# Side chains at a minibinder's interface with an RNase H domain protein

The target is an RNase H type-1 domain-containing protein from Juglandaceae, or possibly one domain of it.

Target sequence: MQYPSPPMVIHWQAPLVDWYKINWDGAVHKDKGLIGIGVVIRDRSGQVIATLRQKEKLYPDPLLAESYGALQAVKLAREIGLHQVILEGDSLQVTKALVEDREALSSSSIFCSEARYFLKLFAKWEVSHVRRNDNHIAYLLAKDTLIITDQIVTMENPPSCIHAFI

Starting binder: DPPPRTIEEIAASLRLERRREPDGVLVIATAKDGREYQEPELLASLGLPPTTDPEESEAFFFSLARARRALRRR

Structure prediction before any mutation:
């Protein structure tokens, strides 16, 4: 639904280098002993440029799923050649761990340490905590992992499970 | 429909997907008319040898993906 608002010319636009927003979520499938990872990457205009759905045989713990998902999201963004990223997730614990420069020894903190290493390789990066309702596309992708074989990456062609929300 | 193609032509014109399956990694490129090209066909059109190594298939996919991003910045 569109409200009446005039278009605003904002001088800060980055004409030469684009930022990309990365949303991720980790879901647990307890009865199957696995986790599901959903990632969506969108450009500044909201266009989907990549998605990831990944089923993984890891202990189905929410913190582990979220931290592993963050690592996979960052790795995908690196692999497709992005330089400036905003990483968004709905786990306050994981989003804080991604920006804190502390050593930790738990499995989930090890994933966060690896994700932080890769984040530092971007030219610019930010991490933001968002509410669950503002992370719904990533949630749907994570849930869709129940019906996929293992892992699917798509470029610019969003899967049908998210068509209503894009 | 005749290939041959360059990396840039494939990246510019085809929808790219990678799937991990029990028997390996599948790289699929789909034209706007719905025709699918699988990795052996893509490699042949580029004059490259076939592969069964999943790591080589993933590297090939991401080379296409990065070429796509480079073209879109133009």
């Amino acid at each position: 639904m569109q409200y009446p608002s005039p278009p605003m010319v904002i001088h800060w636009q980055a004409p030469l280098v684009d930022w990309y927003k990365i949303n991720w979520d980790g879901a647990v499938h307890k009865d199957k002993g696995l986790i599901g990872i959903g990632v969506v990457i969108r450009d500044r205009s909201g266009q989907v440029i990549a998605t990831l759905r990944q089923k993984e045989k890891l202990y189905p713990d929410p913190l582990l799923a979220e931290s592993y998902g963050a690592l996979q999201a960052v790795k995908l963004a690196r692999e497709i050649g992005l330089h400036q990223v905003i990483l968004e997730g709905d786990s306050l614990q994981v989003t804080k761990a991604l920006v804190e420069d502390r050593e930790a020894l738990s499995s989930s903190s090890i994933f966060c340490s690896e994700a932080r290493y890769f984040l530092k390789l971007f030219a610019k990066w930010e991490v933001s905590h968002v509410r669950r309702n503002d992370n719904h596309i990533a949630y749907l992708l994570a849930k869709d992992t129940l019906i996929i074989t293992d892992q699917i990456v798509t470029m610019e062609n969003p899967p049908s499970c998210i068509h209503a929300f894009i | 429909d005749p290939p041959p193609r360059t990396i840039e032509e494939i990246a510019a014109s085809l929808r790219l997907e990678r799937r991990r399956e029990p028997d390996g990694v599948l790289v699929i490129a789909t034209a706007k008319d719905g025709r699918e090209y699988q990795e052996p066909e893509l490699l042949a059109s580029l004059g490259l040898p076939p592969t069964t190594d999943p790591e080589e298939s993933e590297a090939f996919f991401f080379s296409l993906a990065r070429a796509r991003r480079a073209l879109r910045r133009r």

Every structure and outcome here comes from comparing computer predictions, and none is measured.

## The paired strands and the helix beside them

The first variant has isoleucine in place of the binder's Leu16. The predicted outcome is a large loss of affinity against the starting design, which remains the running best. Leu16, in the binder's first strand, shares a backbone hydrogen bond with target Met155 and rests against that residue. With isoleucine, the binder has no reliable placement. Branching next to the backbone may fit this site poorly.

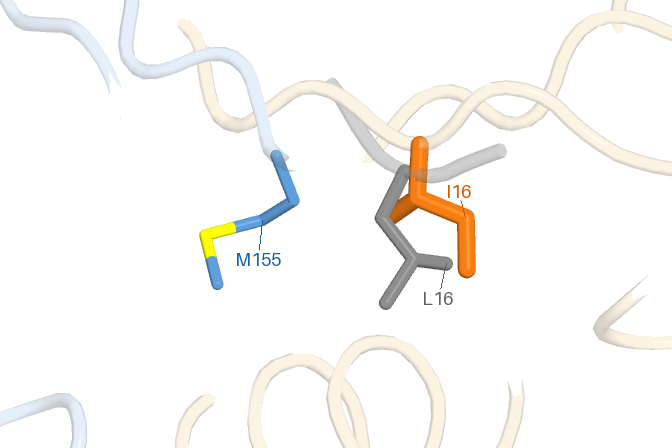
Isoleucine in place of binder Leu16 beside target Met155, with the old side chain gray, the new one orange and the target blue. In every panel, a dashed line is a polar contact in that particular model; the text goes by what most predictions agree on, which may be fewer bonds.

Carrying asparagine in place of Arg20, the binder is predicted to be far weaker than the running best. Farther along the same strand, Arg20 lies against target Asp150 and Gln151 and pairs its backbone with the latter. The variant's position is uncertain, perhaps because short, neutral asparagine lacks both arginine's reach and its attraction to the aspartate.

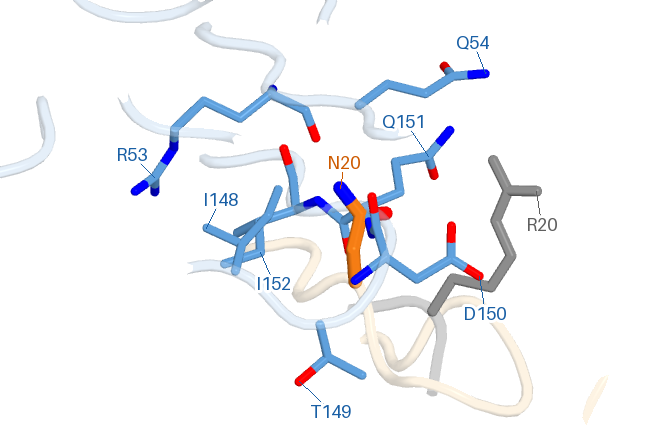
Asparagine in place of binder Arg20, overlaid on the earlier pose near target Asp150 and Gln151.

Next comes aspartate in place of the binder's Ala65. The prediction is sharply reduced binding. Ala65, in the third helix, tucks against target Ile80 and Met155. No convincing complex emerges with aspartate, whose charge is probably costly to bury between these nonpolar side chains.

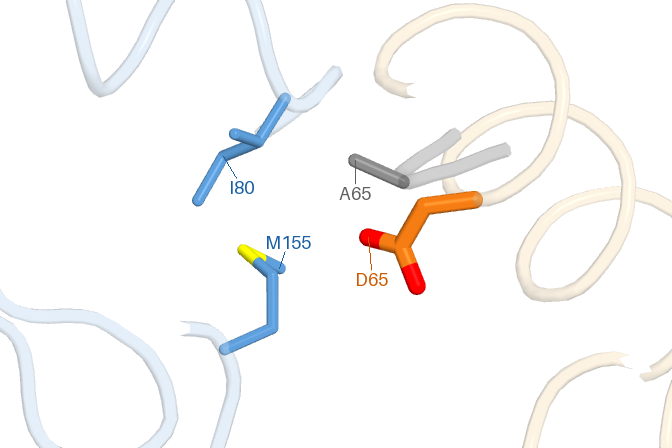
Aspartate in place of binder Ala65, overlaid on the earlier pose near target Ile80 and Met155.

As modelled, histidine in place of the binder's Leu16 is a heavy loss for binding. Where leucine lies against target Met155, histidine gives no dependable arrangement. Its polar ring and isoleucine's nonpolar branch both fare badly, suggesting that leucine's particular shape matters.

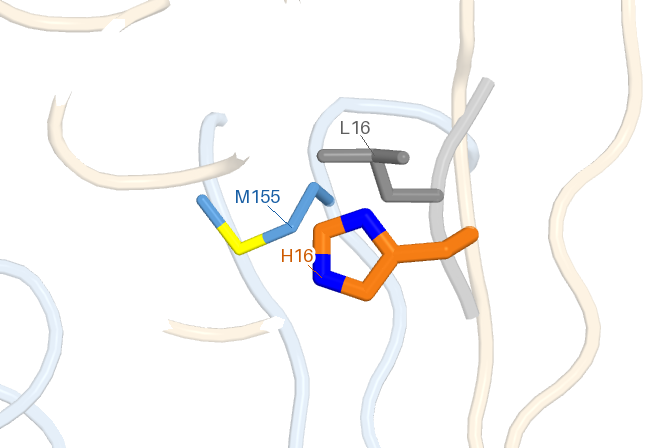
Histidine in place of binder Leu16, overlaid on the earlier pose near target Met155.

For aspartate in place of the binder's Phe61, the predicted outcome is a steep loss of affinity. Phe61 reaches from the third helix to cover target Val153 and Met155. The variant cannot be placed with confidence, and a small, charged group is presumably a poor cover for this hydrophobic surface.

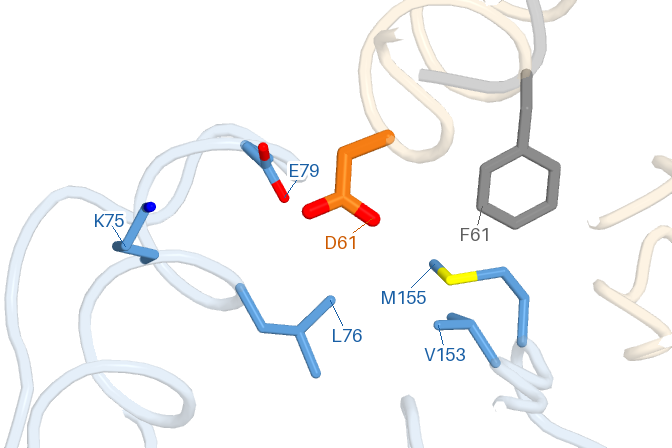
Aspartate in place of binder Phe61, overlaid on the earlier pose near target Val153 and Met155.

Carrying tyrosine in place of Glu17, the binder is predicted to be stronger than the running best. In the first strand, glutamate touches target Ile152 and Thr154, while tyrosine keeps only the threonine contact. Elsewhere, binder Arg66 gains a salt bridge to target Glu79. Binder Arg69 leaves target Ile49 and Glu156 for Ile80, which binder Ala65 no longer touches. Tyrosine's preference for strands may help, though the shifting contacts offer no single explanation. Tyr17 is carried forward.

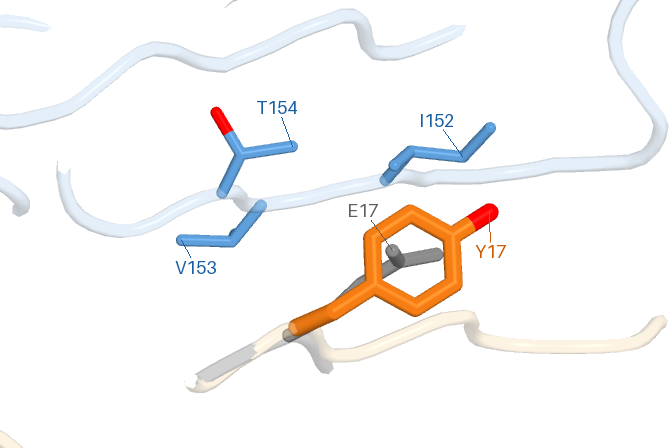
Tyrosine in place of binder Glu17, with target Ile152, Val153 and Thr154.

## The binder's helices

Now consider leucine in place of the binder's Glu39. The prediction is greatly reduced binding. At this position in the second helix, neither residue makes lasting contact with the target. Binder Arg66 loses its packing and salt bridge with target Glu79, so the effect may be indirect, but the contacts do not show how it arises.

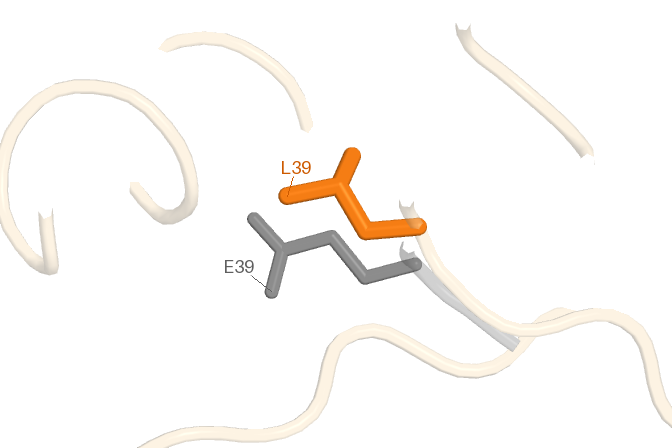
Leucine in place of binder Glu39, with no target residue near enough to draw.

By prediction, aspartate in place of the binder's Arg69 is a major loss for binding. In the running best, this third-helix arginine hydrogen-bonds to target Tyr20 and leans on Ile80. Aspartate leaves the complex ill defined. It is probably too short for that bond and brings an unwelcome charge near nonpolar surface.

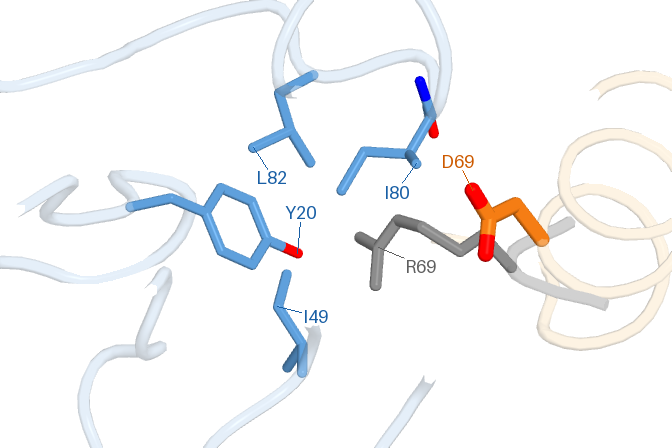
Aspartate in place of binder Arg69, overlaid on the earlier pose near target Tyr20 and Ile80.

With isoleucine in place of the binder's Phe61, the predicted outcome is a large loss of affinity. The ring sits on target Val153 in the running best, whereas the variant finds no settled position. Since both isoleucine and aspartate fall short, the site seems to need aromatic breadth as well as hydrophobicity.

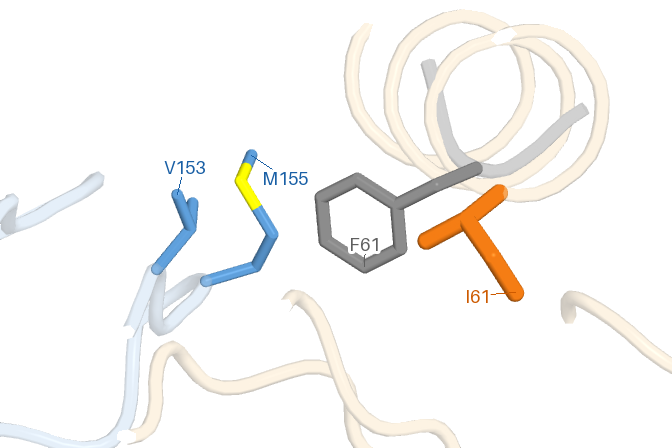
Isoleucine in place of binder Phe61, overlaid on the earlier pose near target Val153 and Met155.

## Along the target from Asp150 to Met155

Carrying glutamine in place of Arg20, the binder is expected to be much weaker than the running best. Arg20 now forms a salt bridge with target Asp150, besides its packing and its backbone bond to target Gln151. Glutamine yields no trustworthy pose. It is longer than asparagine but equally neutral, which suggests that the positive charge matters.

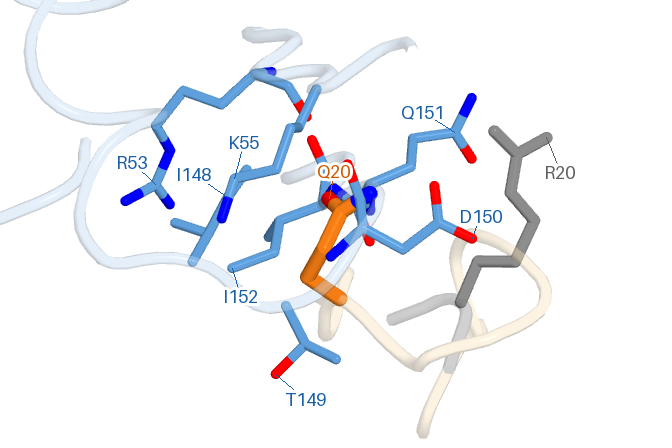
Glutamine in place of binder Arg20, overlaid on the earlier pose near target Asp150 and Gln151.

Next is methionine in place of the binder's Ala65. The prediction is reduced binding. Alanine now touches only target Met155, and methionine adds Ile80 and Val153, while binder Arg68 also reaches Met155. However, binder Arg20 loses its backbone bond and packing with target Gln151, and binder Phe62 parts from target Ile80. The extra bulk seems to gain local contact by disturbing the wider fit.

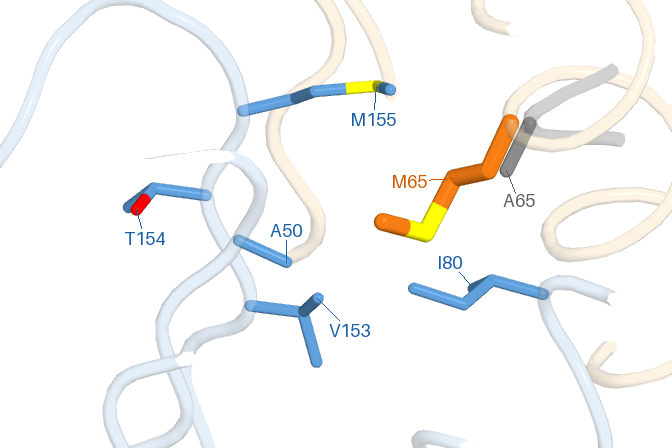
Methionine in place of binder Ala65, with target Ile80, Val153 and Met155.

As modelled, asparagine in place of the binder's Arg20, this time with Tyr17 present, is a severe loss for binding. Arginine's contacts with target Asp150 and Gln151 give way to an uncertain placement, again consistent with a need for length and positive charge.

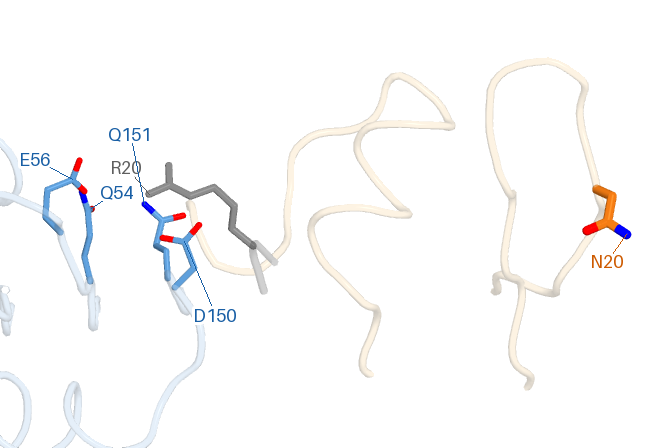
Asparagine in place of binder Arg20, superimposed on the earlier pose beside target Asp150 and Gln151.

For isoleucine in place of Leu16, also in the Tyr17 binder, the predicted outcome is a large loss of affinity. Here isoleucine keeps both the backbone hydrogen bond and the packing with target Met155, so the contacts leave the drop unexplained.

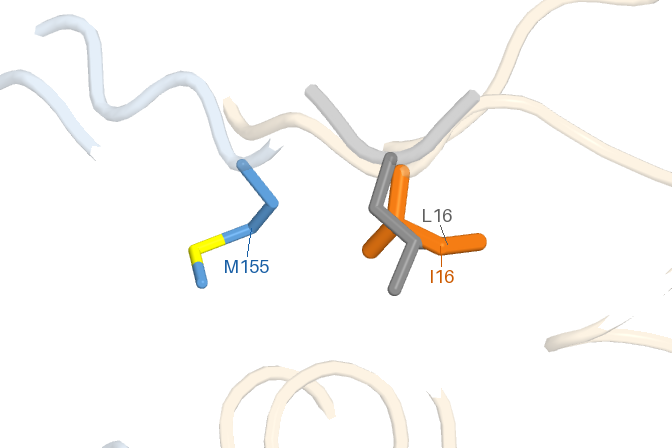
Isoleucine in place of binder Leu16, next to target Met155.

## The third helix and the surface it faces

Carrying glycine in place of Phe62, the binder is predicted to be far weaker than the running best. Phe62 lies across Leu76, Glu79 and Ile80 on a target helix. Without the ring there is no reliable pose, probably because glycine both removes that packing and loosens the binder's helix.

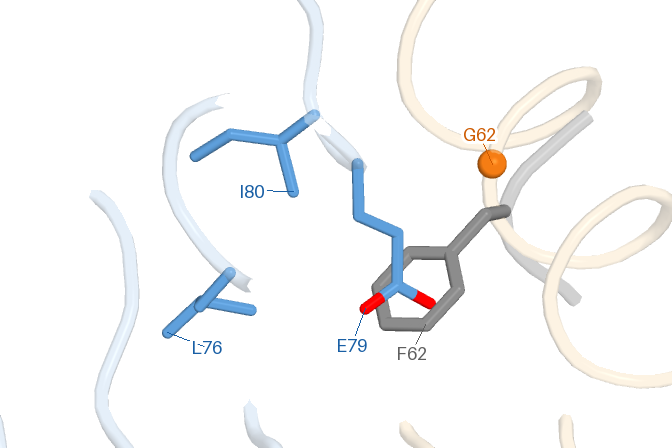
Glycine in place of binder Phe62, with target Leu76, Glu79 and Ile80.

Now take isoleucine in place of the binder's Arg69. The prediction is greatly enhanced binding. Isoleucine gives up the hydrogen bond to target Tyr20, keeps contact with Ile80, and adds Leu82 and Met155. Nearby, binder Arg72 gains a salt bridge to target Asp43 and loses its packing against Glu156. The hydrophobic patch appears to prefer a nonpolar partner, which also fits aspartate's poor showing here. Ile69 joins Tyr17 in the running best.

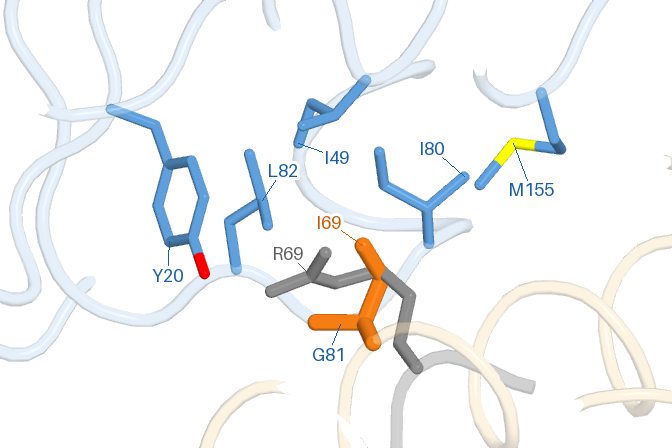
Isoleucine in place of binder Arg69, with target Tyr20, Ile80, Leu82 and Met155.

By prediction, proline in place of the binder's Arg66 is a heavy loss for binding. Arg66 holds target Glu79 through a salt bridge and a hydrogen bond to its backbone, and also touches Ile80 and Gly81. The variant has no clear docking position. Proline can supply neither bond and probably distorts the helix.

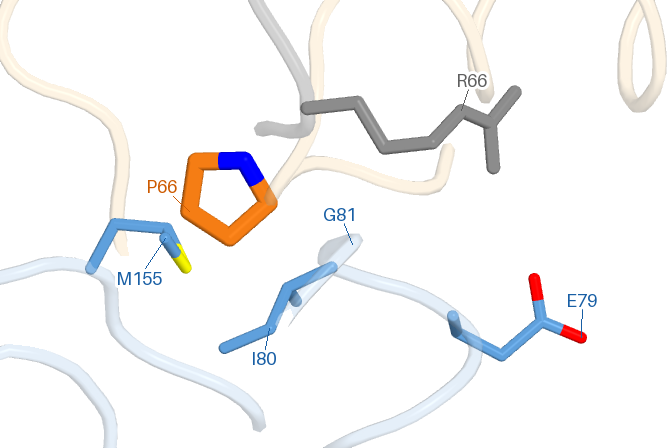
Proline in place of binder Arg66, overlaid on the earlier pose near target Glu79, Ile80 and Gly81.

With lysine in place of the binder's Arg68, the predicted outcome is a gain of affinity. Lysine keeps the packing and salt bridge with target Glu156 and adds contact with Met155. Binder Arg15, Phe61 and Arg72 gain contacts with target Glu156, Met155 and Tyr20, respectively, while binder Tyr17 and Arg66 lose theirs with target Thr154 and Gly81. The slimmer side chain may allow a closer fit while preserving the charge. Lys68 is carried forward.

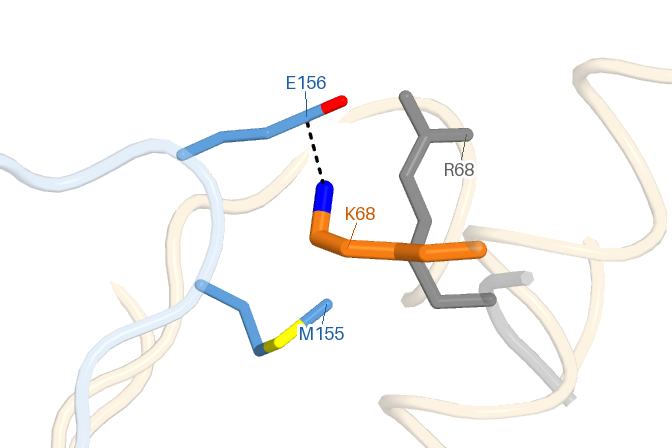
Lysine in place of binder Arg68, with target Met155 and Glu156.

Carrying leucine in place of Ala65, the binder is expected to be much weaker than the running best. Leucine touches target Ile80 and Met155 just as alanine does. Yet binder Leu16 and Phe61 lose their packing against that methionine, and binder Arg15 loses its hydrogen bond to target Asn157. As with methionine at this position, a larger side chain seems to crowd the interface.

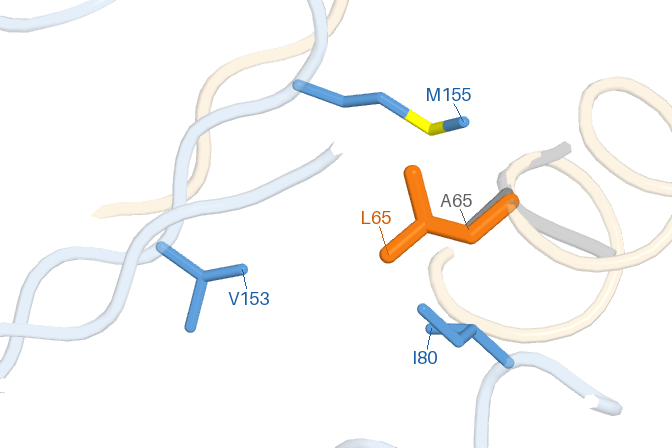
Leucine in place of binder Ala65, with target Ile80, Val153 and Met155.

Next comes alanine in place of the binder's Arg73. The prediction is essentially unchanged binding, and the running best stands. Arg73 hydrogen-bonds to the backbone of target Gly81 and rests on His83, whereas alanine only grazes target Pro15. Binder Arg20 also loses its packing against target Asp150. The contacts of Arg73 apparently add little, perhaps because water competes for them at the rim.

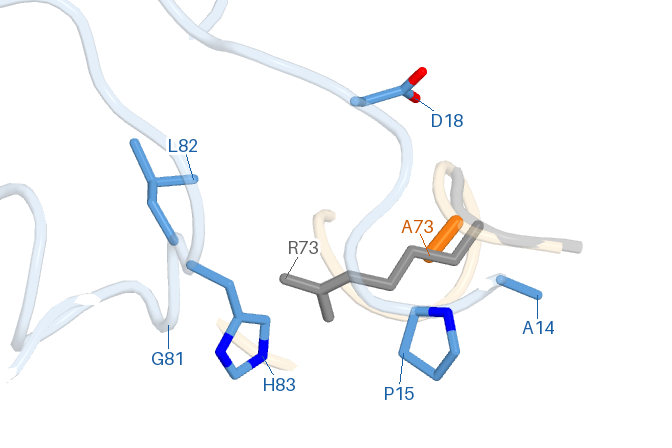
Alanine in place of binder Arg73, with target Pro15, Gly81 and His83.

## The interface as a whole

The best design in the series combines Tyr17, Lys68 and Ile69. It is predicted to bind far better than the starting design, with a confidently modelled interface.

Final binder: DPPPRTIEEIAASLRLYRRREPDGVLVIATAKDGREYQEPELLASLGLPPTTDPEESEAFFFSLARAKIALRRR

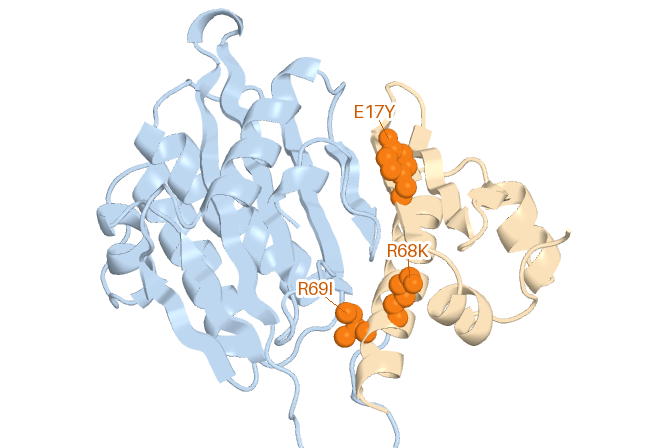
The final complex, with the target pale blue, the binder pale orange and the side chains that differ from the start as orange spheres.

The predictions favor a binder strand whose positions 16, 18 and 20 pair with the backbone of target Met155, Val153 and Gln151. Among the side chains compared, they prefer leucine at 16, tyrosine at 17, and a long, positive arginine at 20, beside target Asp150.

On the binder's third helix, they favor aromatic rings at 61 and 62, a small alanine at 65 and a nonpolar isoleucine at 69, together covering target Leu76, Ile80, Leu82, Val153 and Met155. Around that core, binder Arg66, Lys68 and Arg72 supply positive charge for target Glu79, Glu156 and Asp43, while binder position 73 tolerates alanine.

The changes they disfavor in the binder are isoleucine or histidine at 16, neutral amides at 20, negative charge in the hydrophobic core, loss of either phenylalanine ring, extra bulk at 65, proline at 66 and, despite its lack of steady target contact, leucine at 39.